Designing a minibinder for the plasmid maintenance system killer protein

The target is the bacterial plasmid maintenance system killer protein.

Target sequence: MIENFKDRRLKRLYERADRSKIQADLVDKVERILARLEQALVIEDMDLPGYRLHSLKGDLKGFWSVSISGNWRVIFRFENGKARDVEMIDYH

Starting binder: ETVERYLADNPERLDDETGRRLVRRAKRFVAENPDSPEKAGAMFYLLALLVRRTENEEIRAAIKKLSNELLKIPGVVAASFKALREARARQ

All structures and binding outcomes here are computational estimates, and none has been measured.

1. Problem: Binder Ala48, on helix 3, rests against target Gln39. What does serine in place of Ala48 do? Solution: The variant is expected to be a much stronger binder and becomes the template, the design that edits are made on and judged against. Serine keeps the contact and adds a hydrogen bond to Gln39, probably suiting that amide by offering a polar partner with little bulk.

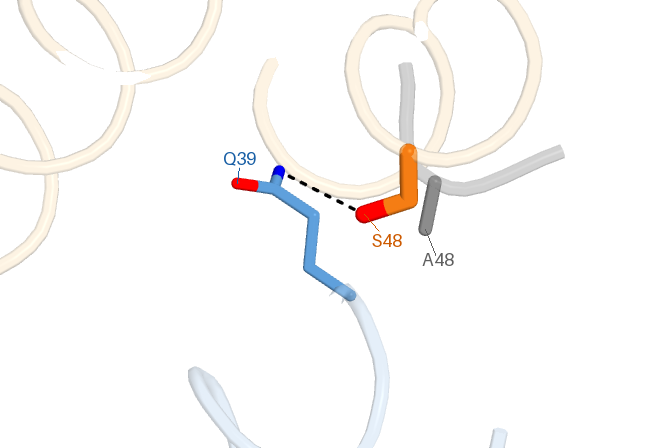
Serine in place of Ala48 beside target Gln39, with the old side chain gray, the new one orange and the target blue. Throughout, dashed lines are the polar contacts of just the one model drawn; the description keeps to bonds found in a majority of the models.

2. Problem: On binder helix 5, Val77 touches target Glu31 and Ala35, while Phe81 meets target Tyr14, Leu34 and Ala35. What follows from alanine in place of Val77 and leucine in place of Phe81? Solution: A stronger binder is expected, and both edits enter the template. Ala77 lies against target Glu31 and Arg32, and Leu81 against target Tyr14 and Glu31. Binder Leu84 also reaches target Glu38. Smaller side chains may seat the helix better, though neither edit can be credited alone.

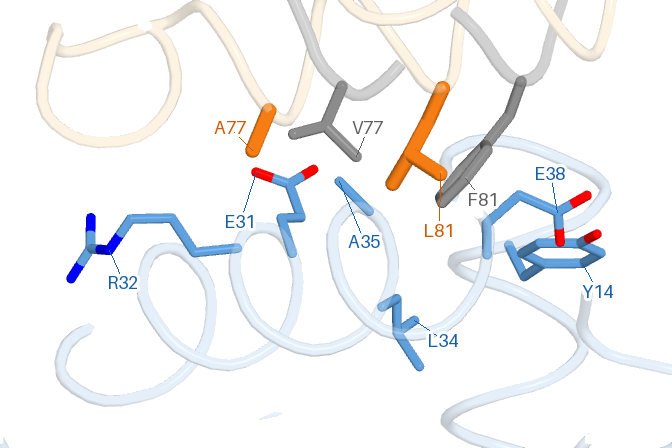
Alanine in place of Val77 and leucine in place of Phe81, with target Tyr14, Glu31, Arg32 and Ala35.

3. Problem: Binder Phe44, on helix 3, covers target Ala35 and Gln39, and Ala77 touches target Glu31 and Arg32. How about serine in place of Phe44 and glycine in place of Ala77? Solution: This is expected to be a weaker binder, so the template stands. Ser44 hydrogen-bonds to target Gln39, but binder Ser48 stops doing so, and Gly77 only grazes the target. Lost nonpolar contact or a more flexible helix could be responsible.

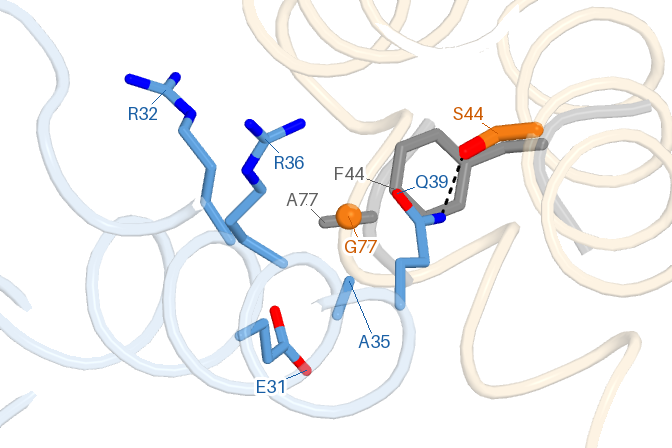
Serine in place of Phe44 and glycine in place of Ala77, with target Glu31, Arg32, Ala35 and Gln39.

4. Problem: Binder Ser48 hydrogen-bonds to target Gln39. What happens with lysine in place of Ser48? Solution: The prediction is a weaker binder, and serine stays. Lysine forms a salt bridge with target Glu38 and touches Gln39 without bonding to it. The new charge pair may not repay the cost of confining a long, flexible side chain.

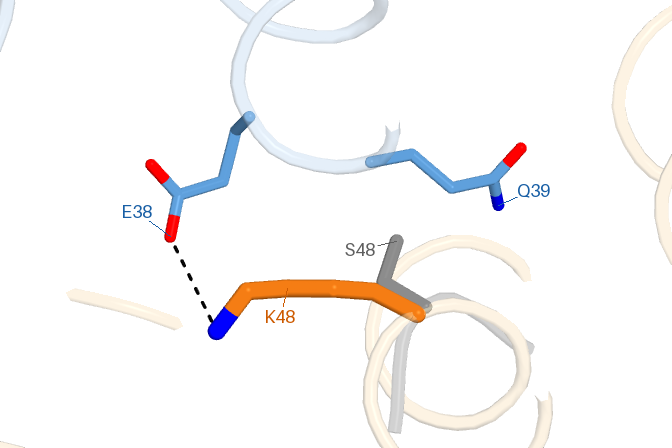
Lysine in place of Ser48, with target Glu38 and Gln39.

5. Problem: Binder Ser48 bonds to target Gln39, and Asn68, on helix 4, to target Arg36. What of leucine in place of Ser48 and tyrosine in place of Asn68? Solution: Predicted binding is about the same, and neither edit is kept. Both hydrogen bonds disappear, while the leucine touches target Glu38 and Gln39 and the tyrosine meets target Leu48 and Pro49. Added packing may offset the lost bonds.

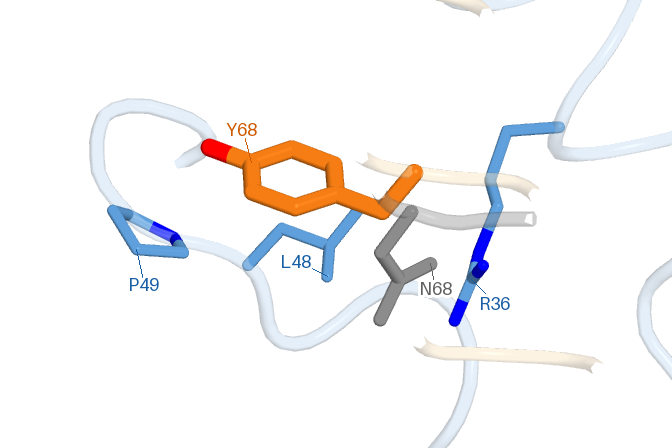
Tyrosine in place of Asn68, with target Arg36, Leu48 and Pro49.

6. Problem: Binder Leu81 contacts target Tyr14 and Glu31, and Leu84, a turn along, contacts target Tyr14 and Glu38. How do isoleucine in place of Leu81 and histidine in place of Leu84 fare? Solution: They are expected to make a weaker binder and are dropped. Ile81 keeps both partners, but His84 loses target Tyr14, and binder Arg88 no longer hydrogen-bonds to that tyrosine. A poorer fit around it is a plausible cause.

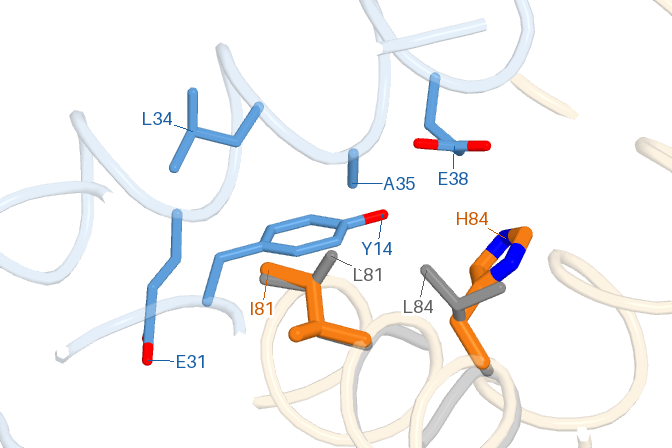
Isoleucine in place of Leu81 and histidine in place of Leu84, with target Tyr14, Glu31 and Glu38.

7. Problem: Binder Arg85, on helix 5, hydrogen-bonds to the backbone of target Leu13 and Tyr14 and touches target Glu15 and Ala17. What comes of tryptophan in place of Arg85? Solution: A much weaker binder is expected, so arginine remains. Tryptophan lies against target Glu15 and bonds to its backbone instead. The rigid ring probably cannot match arginine's reach and spread of hydrogen-bond donors.

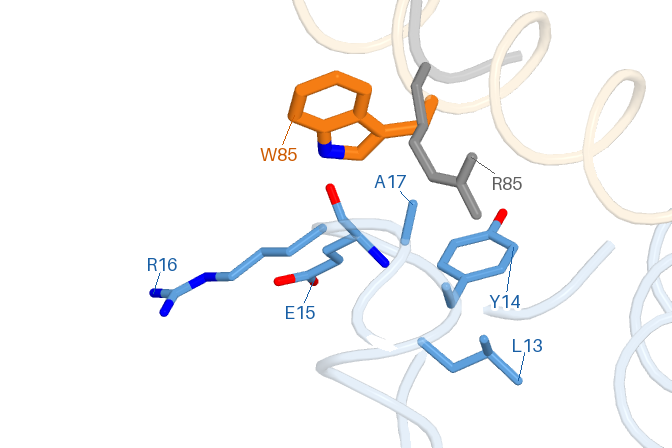
Tryptophan in place of Arg85, with target Leu13 through Ala17.

8. Problem: Binder Pro37, on helix 3, has no lasting target contact, while Asn68 bonds to target Arg36. What about alanine in place of Pro37 and serine in place of Asn68? Solution: This round is expected to give a comparable binder, leaving the template unchanged. Ser68 only brushes target Arg36 and Leu48, while binder Lys64 gains a backbone hydrogen bond with that arginine. The asparagine's bond seems dispensable.

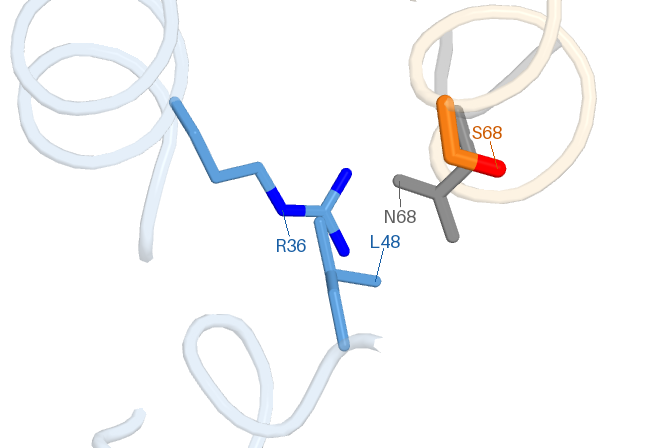
Serine in place of Asn68, with target Arg36 and Leu48.

9. Problem: Binder Ser67, on helix 4, hydrogen-bonds to target Gln39, and Leu81 touches target Tyr14 and Glu31. What do asparagine in place of Ser67 and valine in place of Leu81 bring? Solution: The result is expected to be a much weaker binder and is set aside. Asn67 bonds to target Gln39, but binder Ser48 no longer does. Val81 loses target Glu31, and binder Arg85 loses its bond to target Leu13. Crowding by asparagine, valine's shorter reach, or both may be at work.

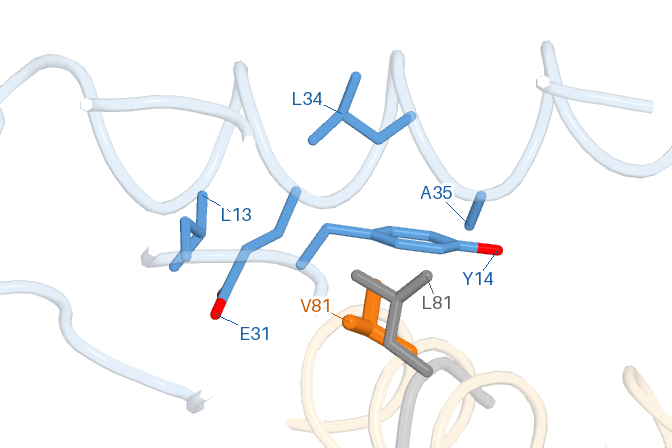
Valine in place of Leu81, with target Leu13, Tyr14 and Glu31.

10. Problem: Binder Leu71, on helix 4, leans on target Arg32. What is the effect of phenylalanine in place of Leu71? Solution: Expected binding hardly changes, and leucine stays. Phe71 contacts target Arg32, Arg36 and Leu48, with a backbone hydrogen bond to the first. Losses elsewhere, including binder Ser48's bond to target Gln39, may cancel these gains.

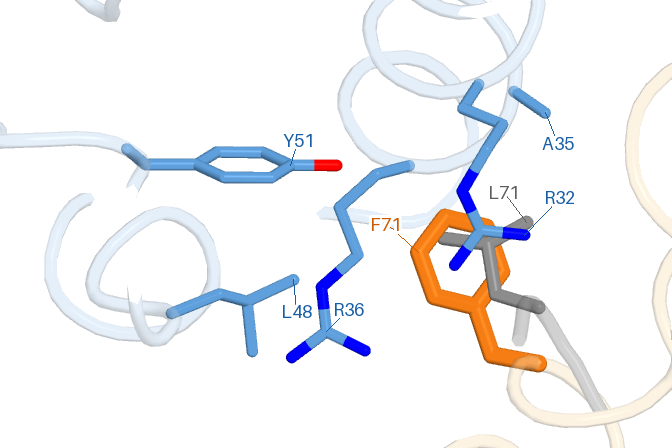
Phenylalanine in place of Leu71, with target Arg32, Arg36 and Leu48.

11. Problem: Binder Glu12 and Leu14 sit in a loop without persistent target contact. How do glycine in place of Glu12 and valine in place of Leu14 perform? Solution: The pair is expected to give a stronger binder and joins the template. Neither new residue engages the target steadily, so the contacts do not explain the gain.

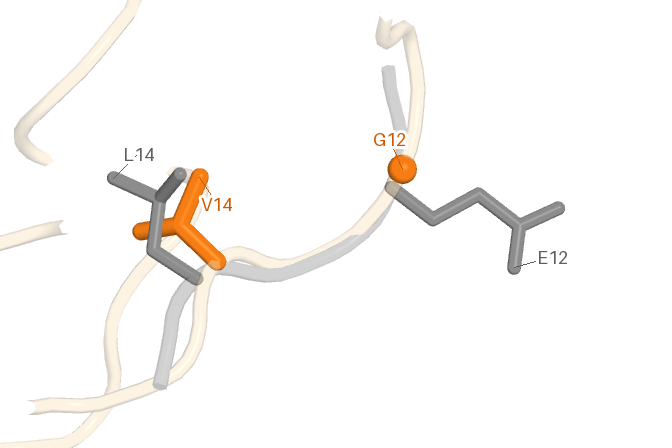
Glycine in place of Glu12 and valine in place of Leu14, with no target residue near enough to show.

12. Problem: Binder Ala77 sits against target Glu31 and Arg32. What results from glutamate in place of Ala77? Solution: Alanine stays, because the variant is expected to be a much weaker binder. Glutamate keeps both contacts and adds a salt bridge to target Arg32. Its bulk and its negative charge near target Glu31 probably outweigh that attraction.

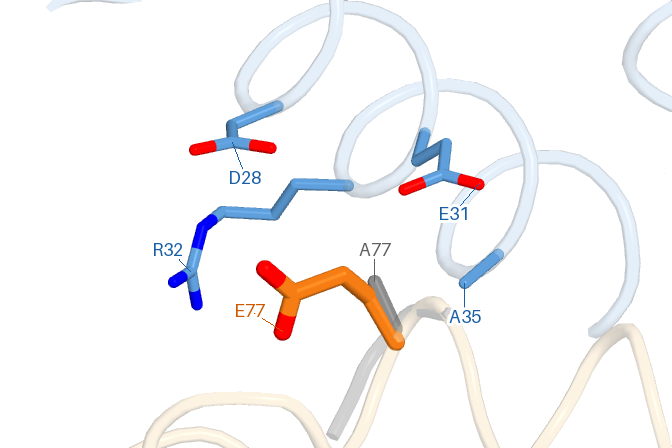
Glutamate in place of Ala77, with target Asp28, Glu31, Arg32 and Ala35.

13. Problem: Binder Arg52, on helix 3, touches target Met1 and Leu41 and bonds to the backbone of target Glu38, Ala40 and Gly81. Binder Arg85 holds the backbone of target Leu13 and Tyr14. What of tyrosine in place of Arg52 and leucine in place of Arg85? Solution: A much weaker binder is predicted, and the template stands. Tyr52 retains arginine's partners, whereas Leu85 touches target Glu15, Arg16 and Ala17 without hydrogen bonds. That suggests position 85 is the larger problem, though this round cannot separate the edits.

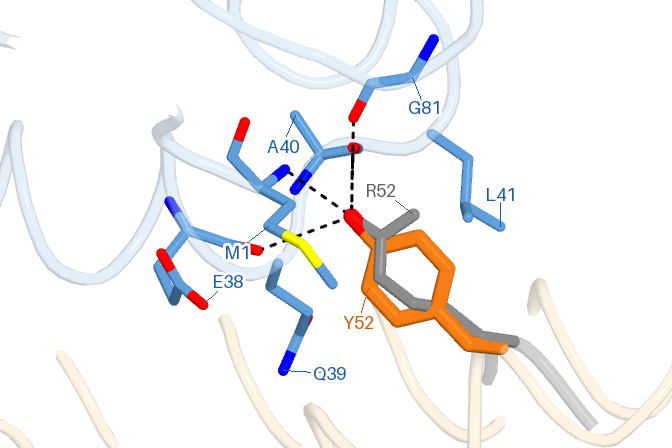
Tyrosine in place of Arg52, with target Met1, Glu38, Ala40, Leu41 and Gly81.

14. Problem: Given binder Arg85's bonds to the backbone of target Leu13 and Tyr14, how does tyrosine in place of Arg85 do? Solution: It is expected to make a weaker binder and is not kept. The ring rests on target Glu15 and Arg16, which apparently cannot make up for the missing backbone bonds.

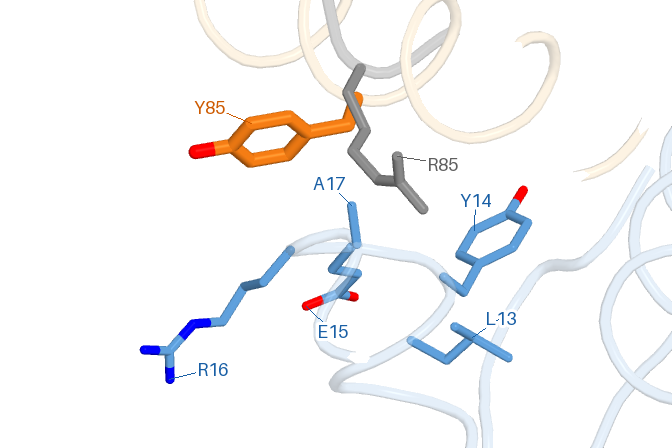
Tyrosine in place of Arg85, with target Leu13 through Ala17.

15. Problem: Binder Arg52 bonds to the backbone of target Glu38, Ala40 and Gly81, and Lys64, on helix 4, forms a salt bridge with target Asp45. What happens with valine in place of Arg52 and asparagine in place of Lys64? Solution: A binder of similar strength is expected, so the template is retained. Val52 touches only target Leu41, while Asn64 hydrogen-bonds to target Arg36 and Asp45. Either these new bonds compensate, or the old ones contribute less than they appear to.

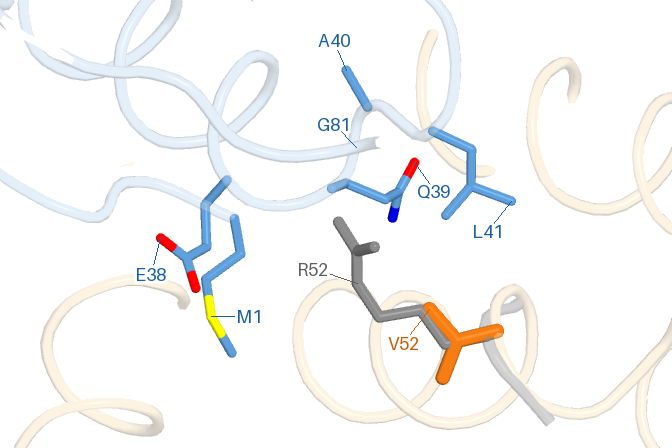
Valine in place of Arg52, with target Glu38, Ala40, Leu41 and Gly81.

16. Problem: Binder Leu84 touches target Tyr14 and Glu38, while Arg85 bonds to the nearby target backbone. What follows from glutamate in place of Leu84 and threonine in place of Arg85? Solution: The variant is expected to be a weaker binder and is dropped. Glu84 hydrogen-bonds to target Tyr14 but lies near the like charge of target Glu38, and Thr85 scarcely reaches the target. Repulsion and lost backbone bonds may both contribute.

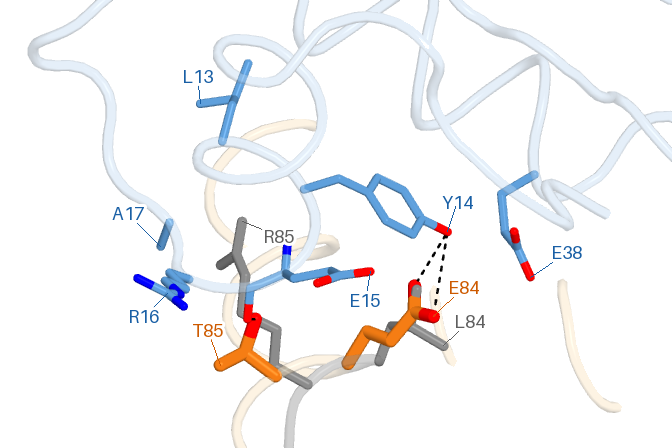
Glutamate in place of Leu84 and threonine in place of Arg85, with target Leu13, Tyr14, Glu15 and Glu38.

The best design carries the edits of rounds 1, 2 and 11: Gly12, Val14, Ser48, Ala77 and Leu81. Its interface is modelled confidently, and it is expected to be a much stronger binder than the start.

Final binder: ETVERYLADNPGRVDDETGRRLVRRAKRFVAENPDSPEKAGAMFYLLSLLVRRTENEEIRAAIKKLSNELLKIPGVAAASLKALREARARQ

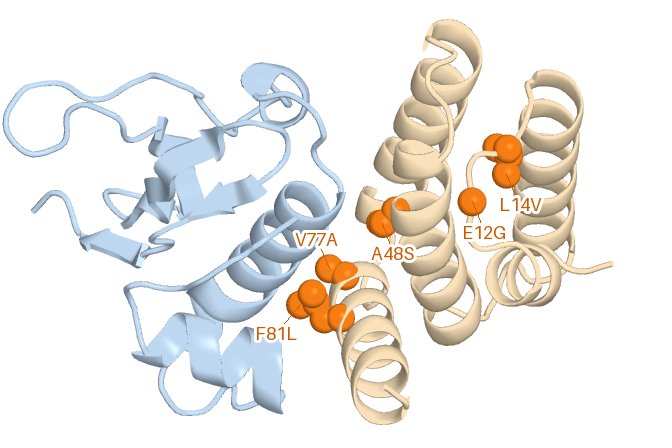
The final complex, with the target pale blue, the binder pale orange and side chains that differ from the start as orange spheres.

The predictions favor a small polar residue at binder position 48, facing target Gln39 alongside binder Phe44 and Ser67. On helix 5, they favor alanine at 77, leucines at 81 and 84 against target Tyr14, and arginine at 85 to reach the backbone of target Leu13 and Tyr14. The evidence is clearest at 48, 77 and 85, each of which is also edited alone. Binder positions 52, 64, 68 and 71 tolerate some change, at least in certain combinations. The predictions argue against lysine at 48, glutamate at 77 and every tested replacement for Arg85, and they suggest that a new salt bridge or extra contact is worth little if it disturbs the surrounding fit.